**Scientist:** The target is a NIPSNAP domain-containing protein from Actinomycetes: MAEYMLAQLRLRYGFATLERYNATMPLVRDLFESQGIRLRHGVVTRVGPLFEAWNLWEIEDQGHVARAFAALASSPSPEFETVAQALDEIVVSEDVRYLESLPFSPV

The starting binder is a nanobody: QVQLVESGGALVQPGGSLRLSCAASGRTDDILGFRWYRQAPGKEREWVAYIDLIRDRILYEDSVKGRFTISRDDARNTVYLQMNSLKPEDTAVYYCAAILPTPVRIRLYWGQGTQVTVSS

Predicted complex (target, then binder):
């Protein structure tokens, strides 16, 4: 049974922000992947609240994200600072959901 | 929100010692760790020392190992950097940073910095 964390990010309005987001998120993905958290889908609204991005992360359990944060925070990395700064400048708000797959889900 | 105030920066002679303090206030219970950074004139900011509050680890940049010691008091709201055997190359603005999580990412909170000058 697969478990997920859905991150919903509202970004500052503007296509320049989306460009920076697209440049930053591969680094975030790689950092999380080093902790066993895999990105399944990254999407942005096409219709609805504009400049809202959703990232669906596959996790082992609800505590996985906290353990990953502790590990990443304990290891200095130039990429960590770059990512943290960029997201702080472009993310207006965030929301999170912890999810599990249902029996009919293909994965 | 977390606020950090550094203090203790001064002018000292080569070979001298100095103790920097970083006092944290606000939402301090969620802090994952503290870092000291420094920025010399015309240079990029560089990491100096880290104290991990979750796994009880302390790390130092190679050029300061054996000379600098990071520690915190029992109240867990103040972090120190004891700097011994200071060299002119240690001249910089020293910054304290706190690492805190959000539900989906990690943020750094910075103090305003404190000036350390090592000269004869």
């Amino acid at each position: 049974m697969a478990e997920y964390m859905l991150a919903q990010l509202r970004l500052r309005y503007g296509f320049a922000t989306l460009e920076r987001y697209n440049a930053t998120m591969p680094l975030v993905r790689d950092l999380f992947e080093s902790q066993g958290i895999r990105l399944r889908h990254g999407v942005v609204t096409r219709v609805g609240p504009l400049f809202e991005a959703w990232n669906l992360w596959e996790i082992e359990d609800q505590g996985h994200v906290a353990r990953a944060f502790a590990a990443l925070a304990s290891s200095p990395s130039p990429e960590f600072e770059t990512v943290a700064q960029a997201l702080d400048e472009i993310v207006v708000s965030e929301d999170v959901r912890y999810l599990e797959s249902l029996p009919f889900s293909p994965v | 929100q977390v606020q950090l105030v550094e203090s203790g920066g001064a002018l000292v002679q080569p070979g001298g010692s100095l103790r920097l303090s970083c006092a944290a206030s606000g939402r301090t219970d969620d802090i994952l760790g503290f870092r000291w950074y420094r920025q010399a004139p015309g240079k990029e900011r560089e990491w100096v020392a880290y104290i991990d509050l979750i796994r009880d680890r302390i790390l130092y940049e190679d050029s300061v190992k054996g000379r600098f010691t990071i520690s915190r008091d029992d109240a867990r709201n103040t972090v120190y950097l004891q700097m011994n055997s200071l060299k002119p190359e240690d001249t910089a603005v020293y910054y304290c940073a706190a690492i805190l999580p959000t539900p989906v990412r990690i943020r750094l909170y910075w103090g305003q910095g404190t000036q350390v000058t090592v000269s004869s």

Where do they meet?

**Colleague:** The nanobody's CDR3 loop reaches the target's strands at Ala7, Glu94 and Val96, and its helices at Phe69, Phe80 and Asp88. CDR1, CDR2 and the framework lie along the target's stretch from Phe69 to Glu81. Numbering is sequential along each chain, without an antibody scheme. Every structure and binding outcome here is computed, not measured.

**Scientist:** In the first round, is P103N deleterious to binding?

**Colleague:** No, it is predicted to be neutral, so the start remains the incumbent, the best design so far. Proline and asparagine at this CDR3 position both rest against target Val96, suggesting the ring is dispensable. Binder Tyr50 stops packing against target Ala73, at no evident cost.

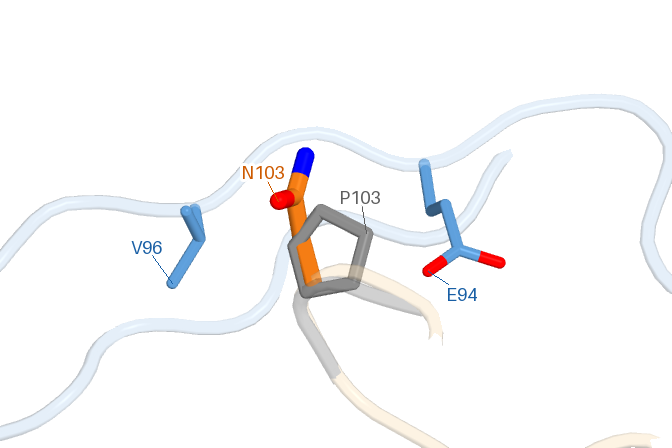
P103N is shown with the old side chain gray, the new one orange, and target Glu94 and Val96 blue. The close-ups each come from a single predicted structure, whose polar contacts are dashed; the text goes by what most predictions agree on, which may be fewer bonds.

**Scientist:** Does R107H weaken binding?

**Colleague:** Yes, predicted binding falls sharply. Arg107 in CDR3 forms a salt bridge with target Asp88, while the variant has no reliable placement. Histidine is shorter and mostly uncharged, so it probably cannot sustain that pairing.

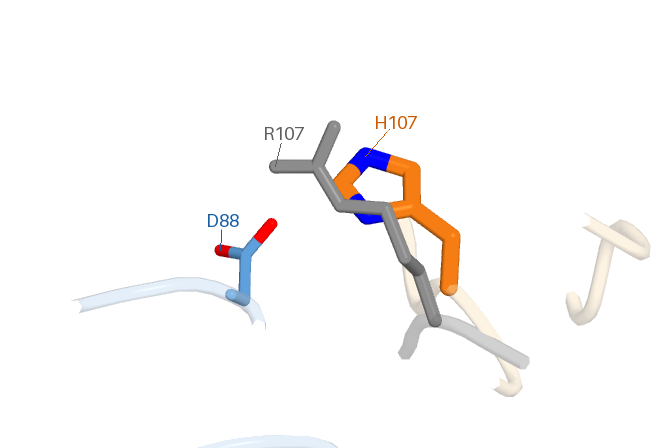
R107H is shown with target Asp88.

**Scientist:** Does V104F hurt binding?

**Colleague:** No, it is predicted to help, and it joins the incumbent. In CDR3, valine touches target Ala7, Glu94 and Val96. Phenylalanine gives up Val96 but adds the target's Met5, Leu9, Phe32 and Trp57, keeping the backbone hydrogen bond to Glu94. The ring seems to fill a hydrophobic pocket that valine only enters, outweighing some packing lost by binder Thr102 and Leu108.

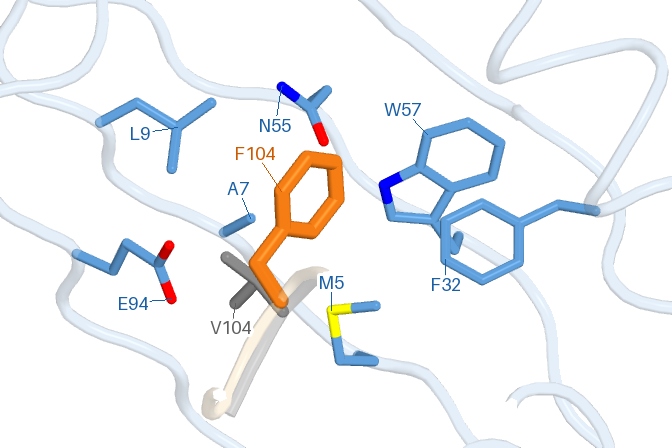
V104F is shown among target Met5, Ala7, Leu9, Phe32, Asn55, Trp57 and Glu94.

**Scientist:** Is P103M deleterious?

**Colleague:** Yes, severely so in the prediction. The binder's proline lies against target Val96, but with methionine no convincing complex emerges. Since asparagine is tolerated, the trouble may be the larger, greasy side chain more than the loss of proline.

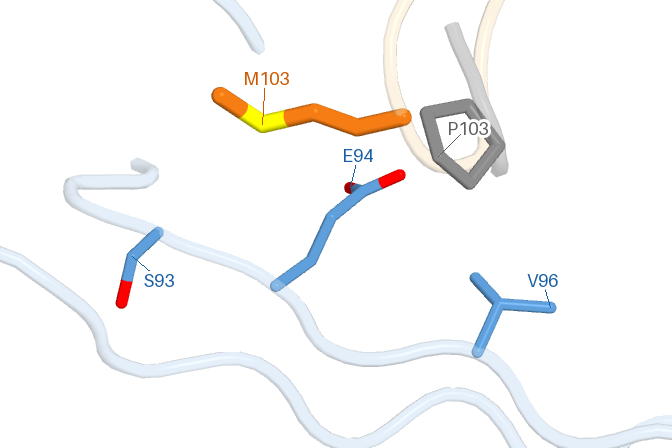
P103M is shown beside target Ser93, Glu94 and Val96.

**Scientist:** Does R55Y weaken binding?

**Colleague:** No, modelled binding looks unaffected, and the incumbent keeps arginine. This CDR2 side chain trades contact with target Ala71 for neighbouring Ala70, apparently an even exchange along the helix.

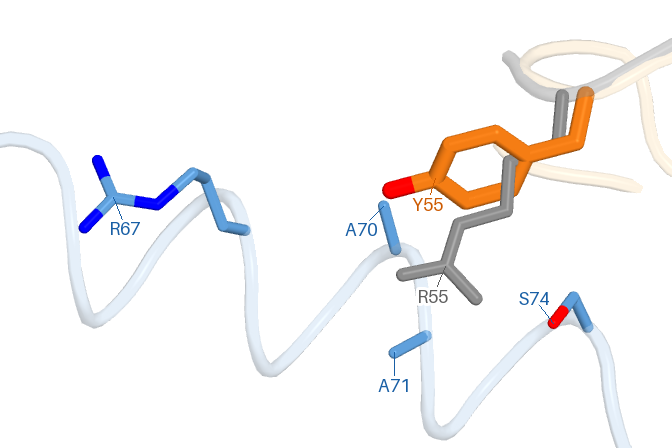
R55Y is shown with target Arg67, Ala70, Ala71 and Ser74.

**Scientist:** Do D52W and R107K together hurt binding?

**Colleague:** Yes, they are predicted to hurt it badly. In the incumbent, Asp52 in CDR2 sits against target Ser74, and Arg107 pairs with target Asp88. The variant cannot be placed with confidence. Tryptophan may crowd the helix, but this round alone cannot separate the edits.

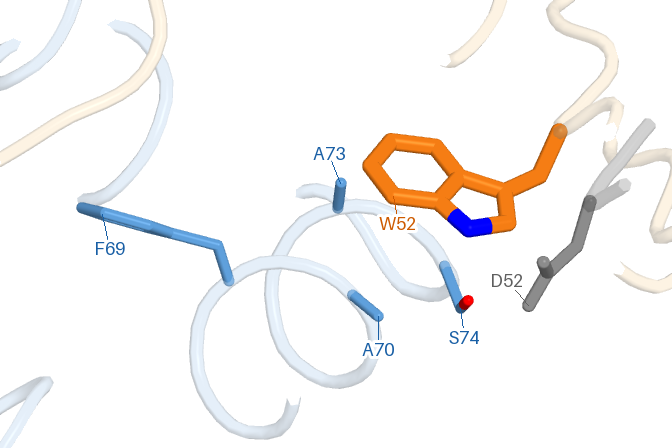
D52W is shown with target Phe69, Ala70, Ala73 and Ser74.

**Scientist:** Is P101L deleterious to binding?

**Colleague:** Yes, the predicted loss is large. Pro101 in CDR3 leans on target Phe69, and the leucine variant's position is uncertain. Proline may hold the loop in shape while fitting a space too tight for leucine.

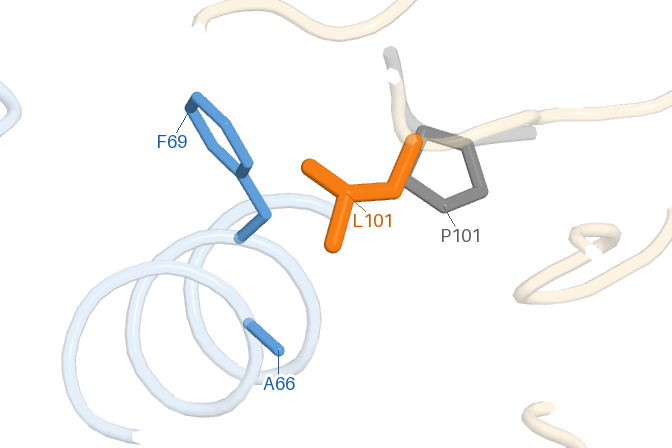
P101L is shown near target Ala66 and Phe69.

**Scientist:** Does Y50I with R107K weaken binding?

**Colleague:** No, the pair strengthens predicted binding, and both edits carry forward. In CDR2, Tyr50 touches target Ala73 and Ser74 and hydrogen-bonds to the Ala73 backbone, whereas isoleucine lies against Ser74 and Pro76. Lys107 preserves the salt bridge to target Asp88.

Elsewhere in the binder, Asp52 gains a hydrogen bond to target Ser74, Ile99 reaches target Phe80 and Ile106 reaches target Leu72, while Arg35 loses a salt bridge to target Glu81. Neither edit can take sole credit, but lysine's acceptability here points to tryptophan as the likelier problem in the earlier pair.

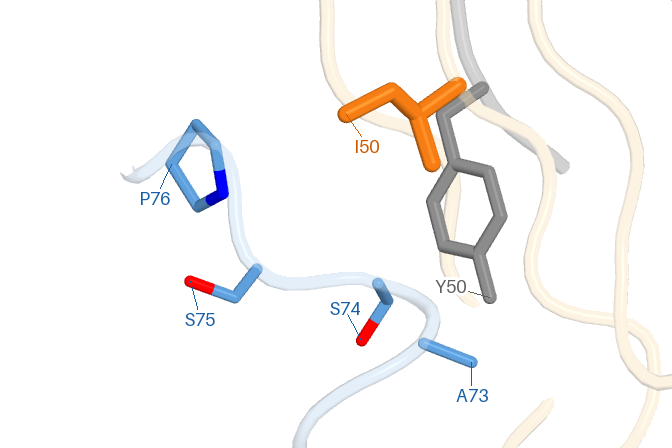
Y50I is shown with target Ala73, Ser74, Ser75 and Pro76.

**Scientist:** Do T102A and I106F hurt binding?

**Colleague:** Yes, computed binding is far worse. In the incumbent's CDR3, Thr102 hydrogen-bonds to target Glu94, and Ile106 nestles among target Phe69, Leu72 and Phe80. The variant yields no trustworthy arrangement. Alanine removes the hydroxyl and phenylalanine may overfill its space, so either could be responsible.

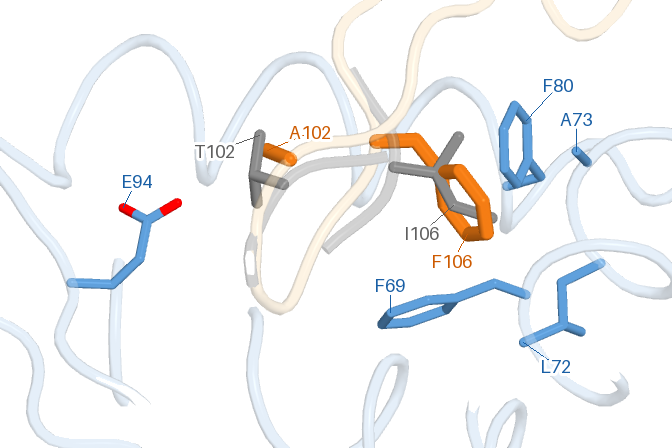
I106F and T102A are shown with target Phe69, Leu72, Ala73, Phe80 and Glu94.

**Scientist:** Is I99T deleterious?

**Colleague:** No, it is predicted to be advantageous, and the incumbent takes it on. Both side chains at this CDR3 position touch target Ala73 and Phe80, so the contacts do not explain why the smaller, more polar one does better.

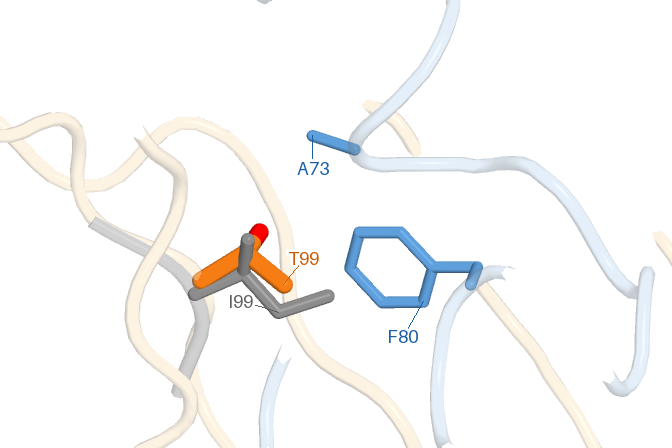
I99T is shown beside target Ala73 and Phe80.

**Scientist:** Do R35Y and R55N weaken binding?

**Colleague:** Yes, greatly, according to the prediction. Arg35 in CDR1 hydrogen-bonds to the backbone of target Ala73 and Ser75 and rests on Phe80. Binder Arg55 now touches target Ala71 and hydrogen-bonds to Ser74. Without these arginines, the binding geometry is unresolved. The earlier tolerance of tyrosine at 55 casts suspicion on R35Y, though asparagine could behave differently.

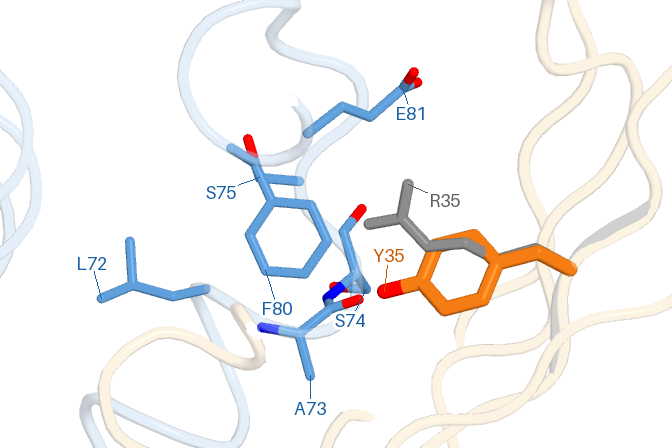
R35Y, with the variant laid onto the earlier design's pose, is shown with target Leu72, Ala73, Ser74, Ser75, Phe80 and Glu81.

**Scientist:** Does I106L hurt binding?

**Colleague:** Yes, it lowers predicted binding. Both isomers contact target Phe69, Leu72, Ala73 and Phe80. However, binder Thr99 loses target Phe80, while binder Phe104 picks up target Val28. Moving the side chain's branch point may subtly disturb how CDR3 sits against the helices.

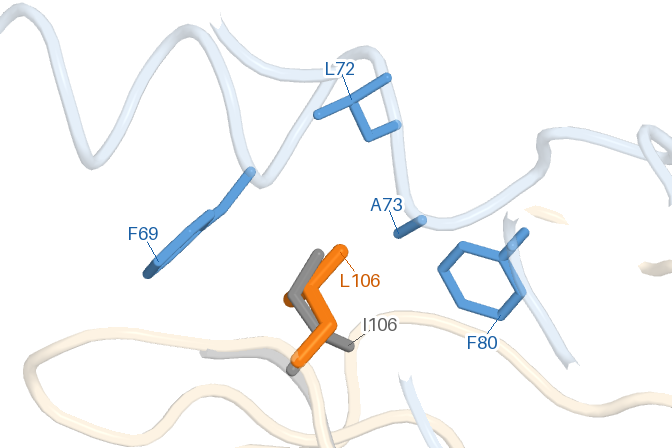
I106L is shown among target Phe69, Leu72, Ala73 and Phe80.

**Scientist:** Is P103L deleterious to binding?

**Colleague:** Yes, it is expected to be strongly deleterious. Proline's contact with target Val96 gives way to a complex too uncertain to read. Leucine thus resembles methionine, supporting the idea that this position accepts compact residues but not bulkier hydrophobic ones.

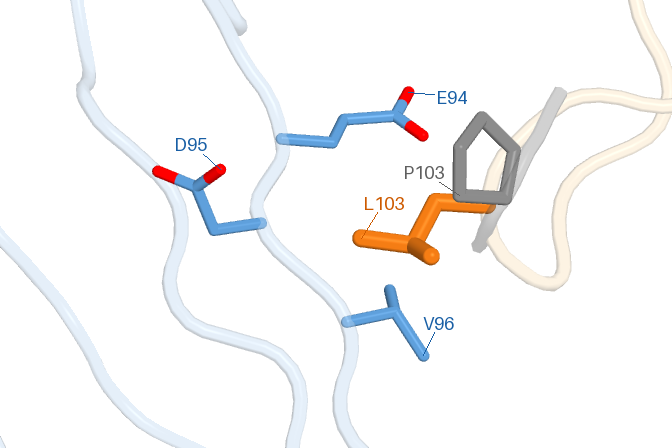
P103L, with the variant superposed on the earlier design's pose, is shown beside target Glu94, Asp95 and Val96.

**Scientist:** Do D52L and T102L weaken binding?

**Colleague:** Yes, modelled binding is much weaker. Binder Leu52 touches target Ala70 and Ser74 but lacks aspartate's hydrogen bond to Ser74. Binder Leu102 only grazes target Phe69 and Glu94, losing threonine's hydrogen bond to the latter. The binder's Arg55 also lets go of target Ala71 and Ser74, and its Thr99 of target Ala73. Extra packing by binder Pro103 and Phe104 apparently cannot repay these losses, though each edit's share is unknown.

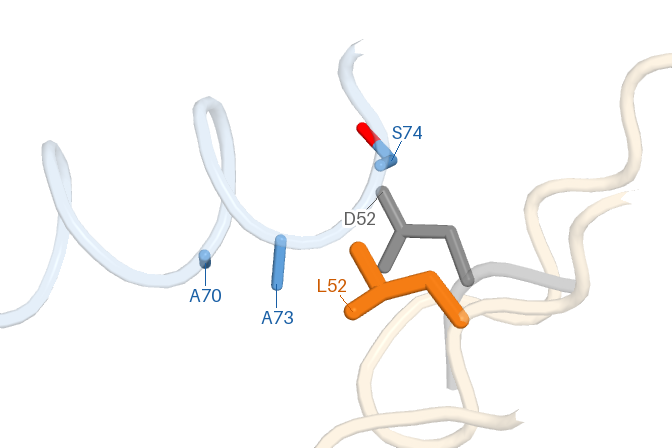
D52L is shown with target Ala70, Ala73 and Ser74.

**Scientist:** Does I50V hurt binding?

**Colleague:** Yes, it is predicted to hurt. The binder's isoleucine spans target Ser74 and Pro76, while valine keeps only Ser74. One carbon smaller, it probably falls short of the proline's nonpolar ring.

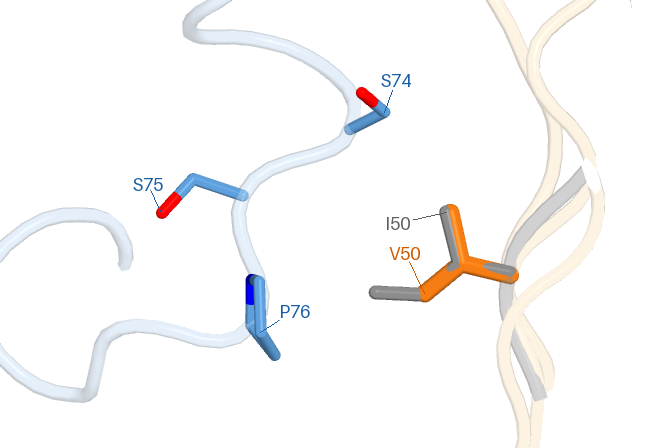
I50V is shown with target Ser74, Ser75 and Pro76.

**Scientist:** Is T99I with R105L deleterious?

**Colleague:** Yes, predicted binding drops steeply. Arg105 in CDR3 forms salt bridges with target Asp88 and Glu94 and lies against Leu87, whereas leucine touches only target Phe32. Ile99 keeps target Ala73 but loses Phe80, and packing shifts elsewhere too. T99I undoes an earlier gain, but the larger drop here suggests that removing the charge between the target's acidic residues adds a cost of its own.

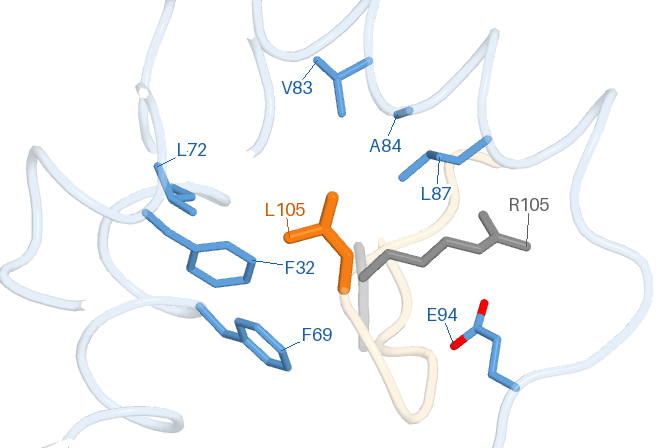
R105L is shown with target residues including Phe32, Leu87 and Glu94.

**Scientist:** Which design ranks best overall?

**Colleague:** The one carrying Y50I, I99T, V104F and R107K. It is predicted to bind far better than the start, with a confidently modelled interface: QVQLVESGGALVQPGGSLRLSCAASGRTDDILGFRWYRQAPGKEREWVAIIDLIRDRILYEDSVKGRFTISRDDARNTVYLQMNSLKPEDTAVYYCAATLPTPFRIKLYWGQGTQVTVSS

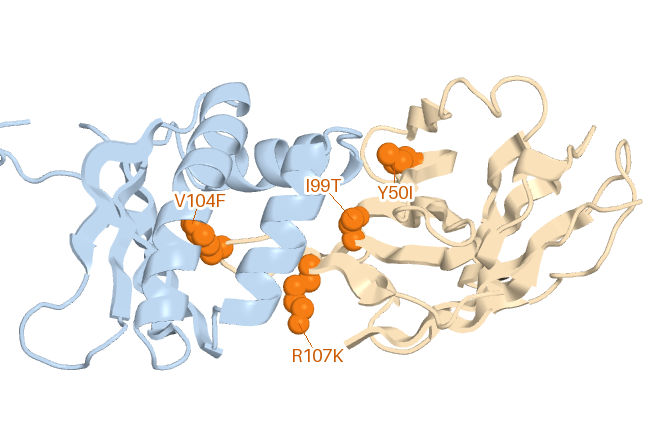
The whole final complex is shown with the target pale blue, the binder pale orange, and side chains that differ from the start as orange spheres.

**Scientist:** What does this target want from a binder?

**Colleague:** The predictions favor a CDR3 that combines hydrophobic fit with positive charge. That means phenylalanine at 104 for the pocket around target Leu9, Phe32 and Trp57, and isoleucine at 106 between target Phe69 and Phe80. Arginine at 105 and lysine or arginine at 107 suit the acidic patch formed by target Asp88 and Glu94. Around them, the preferred binder residues are threonine at 99, proline at 101 and something compact at 103.

Outside CDR3, they favor isoleucine over valine at 50, where it reaches target Pro76, while 55 accepts arginine or tyrosine. The hydrogen bonds from binder Arg35, Asp52 and Thr102 look worth keeping, although that evidence comes from paired edits.

They disfavor removing the positive charges, replacing hydrogen-bonding residues with greasy ones, and putting bulkier hydrophobic side chains at 101 or 103. Added bulk appears to pay where the target has a pocket to receive it.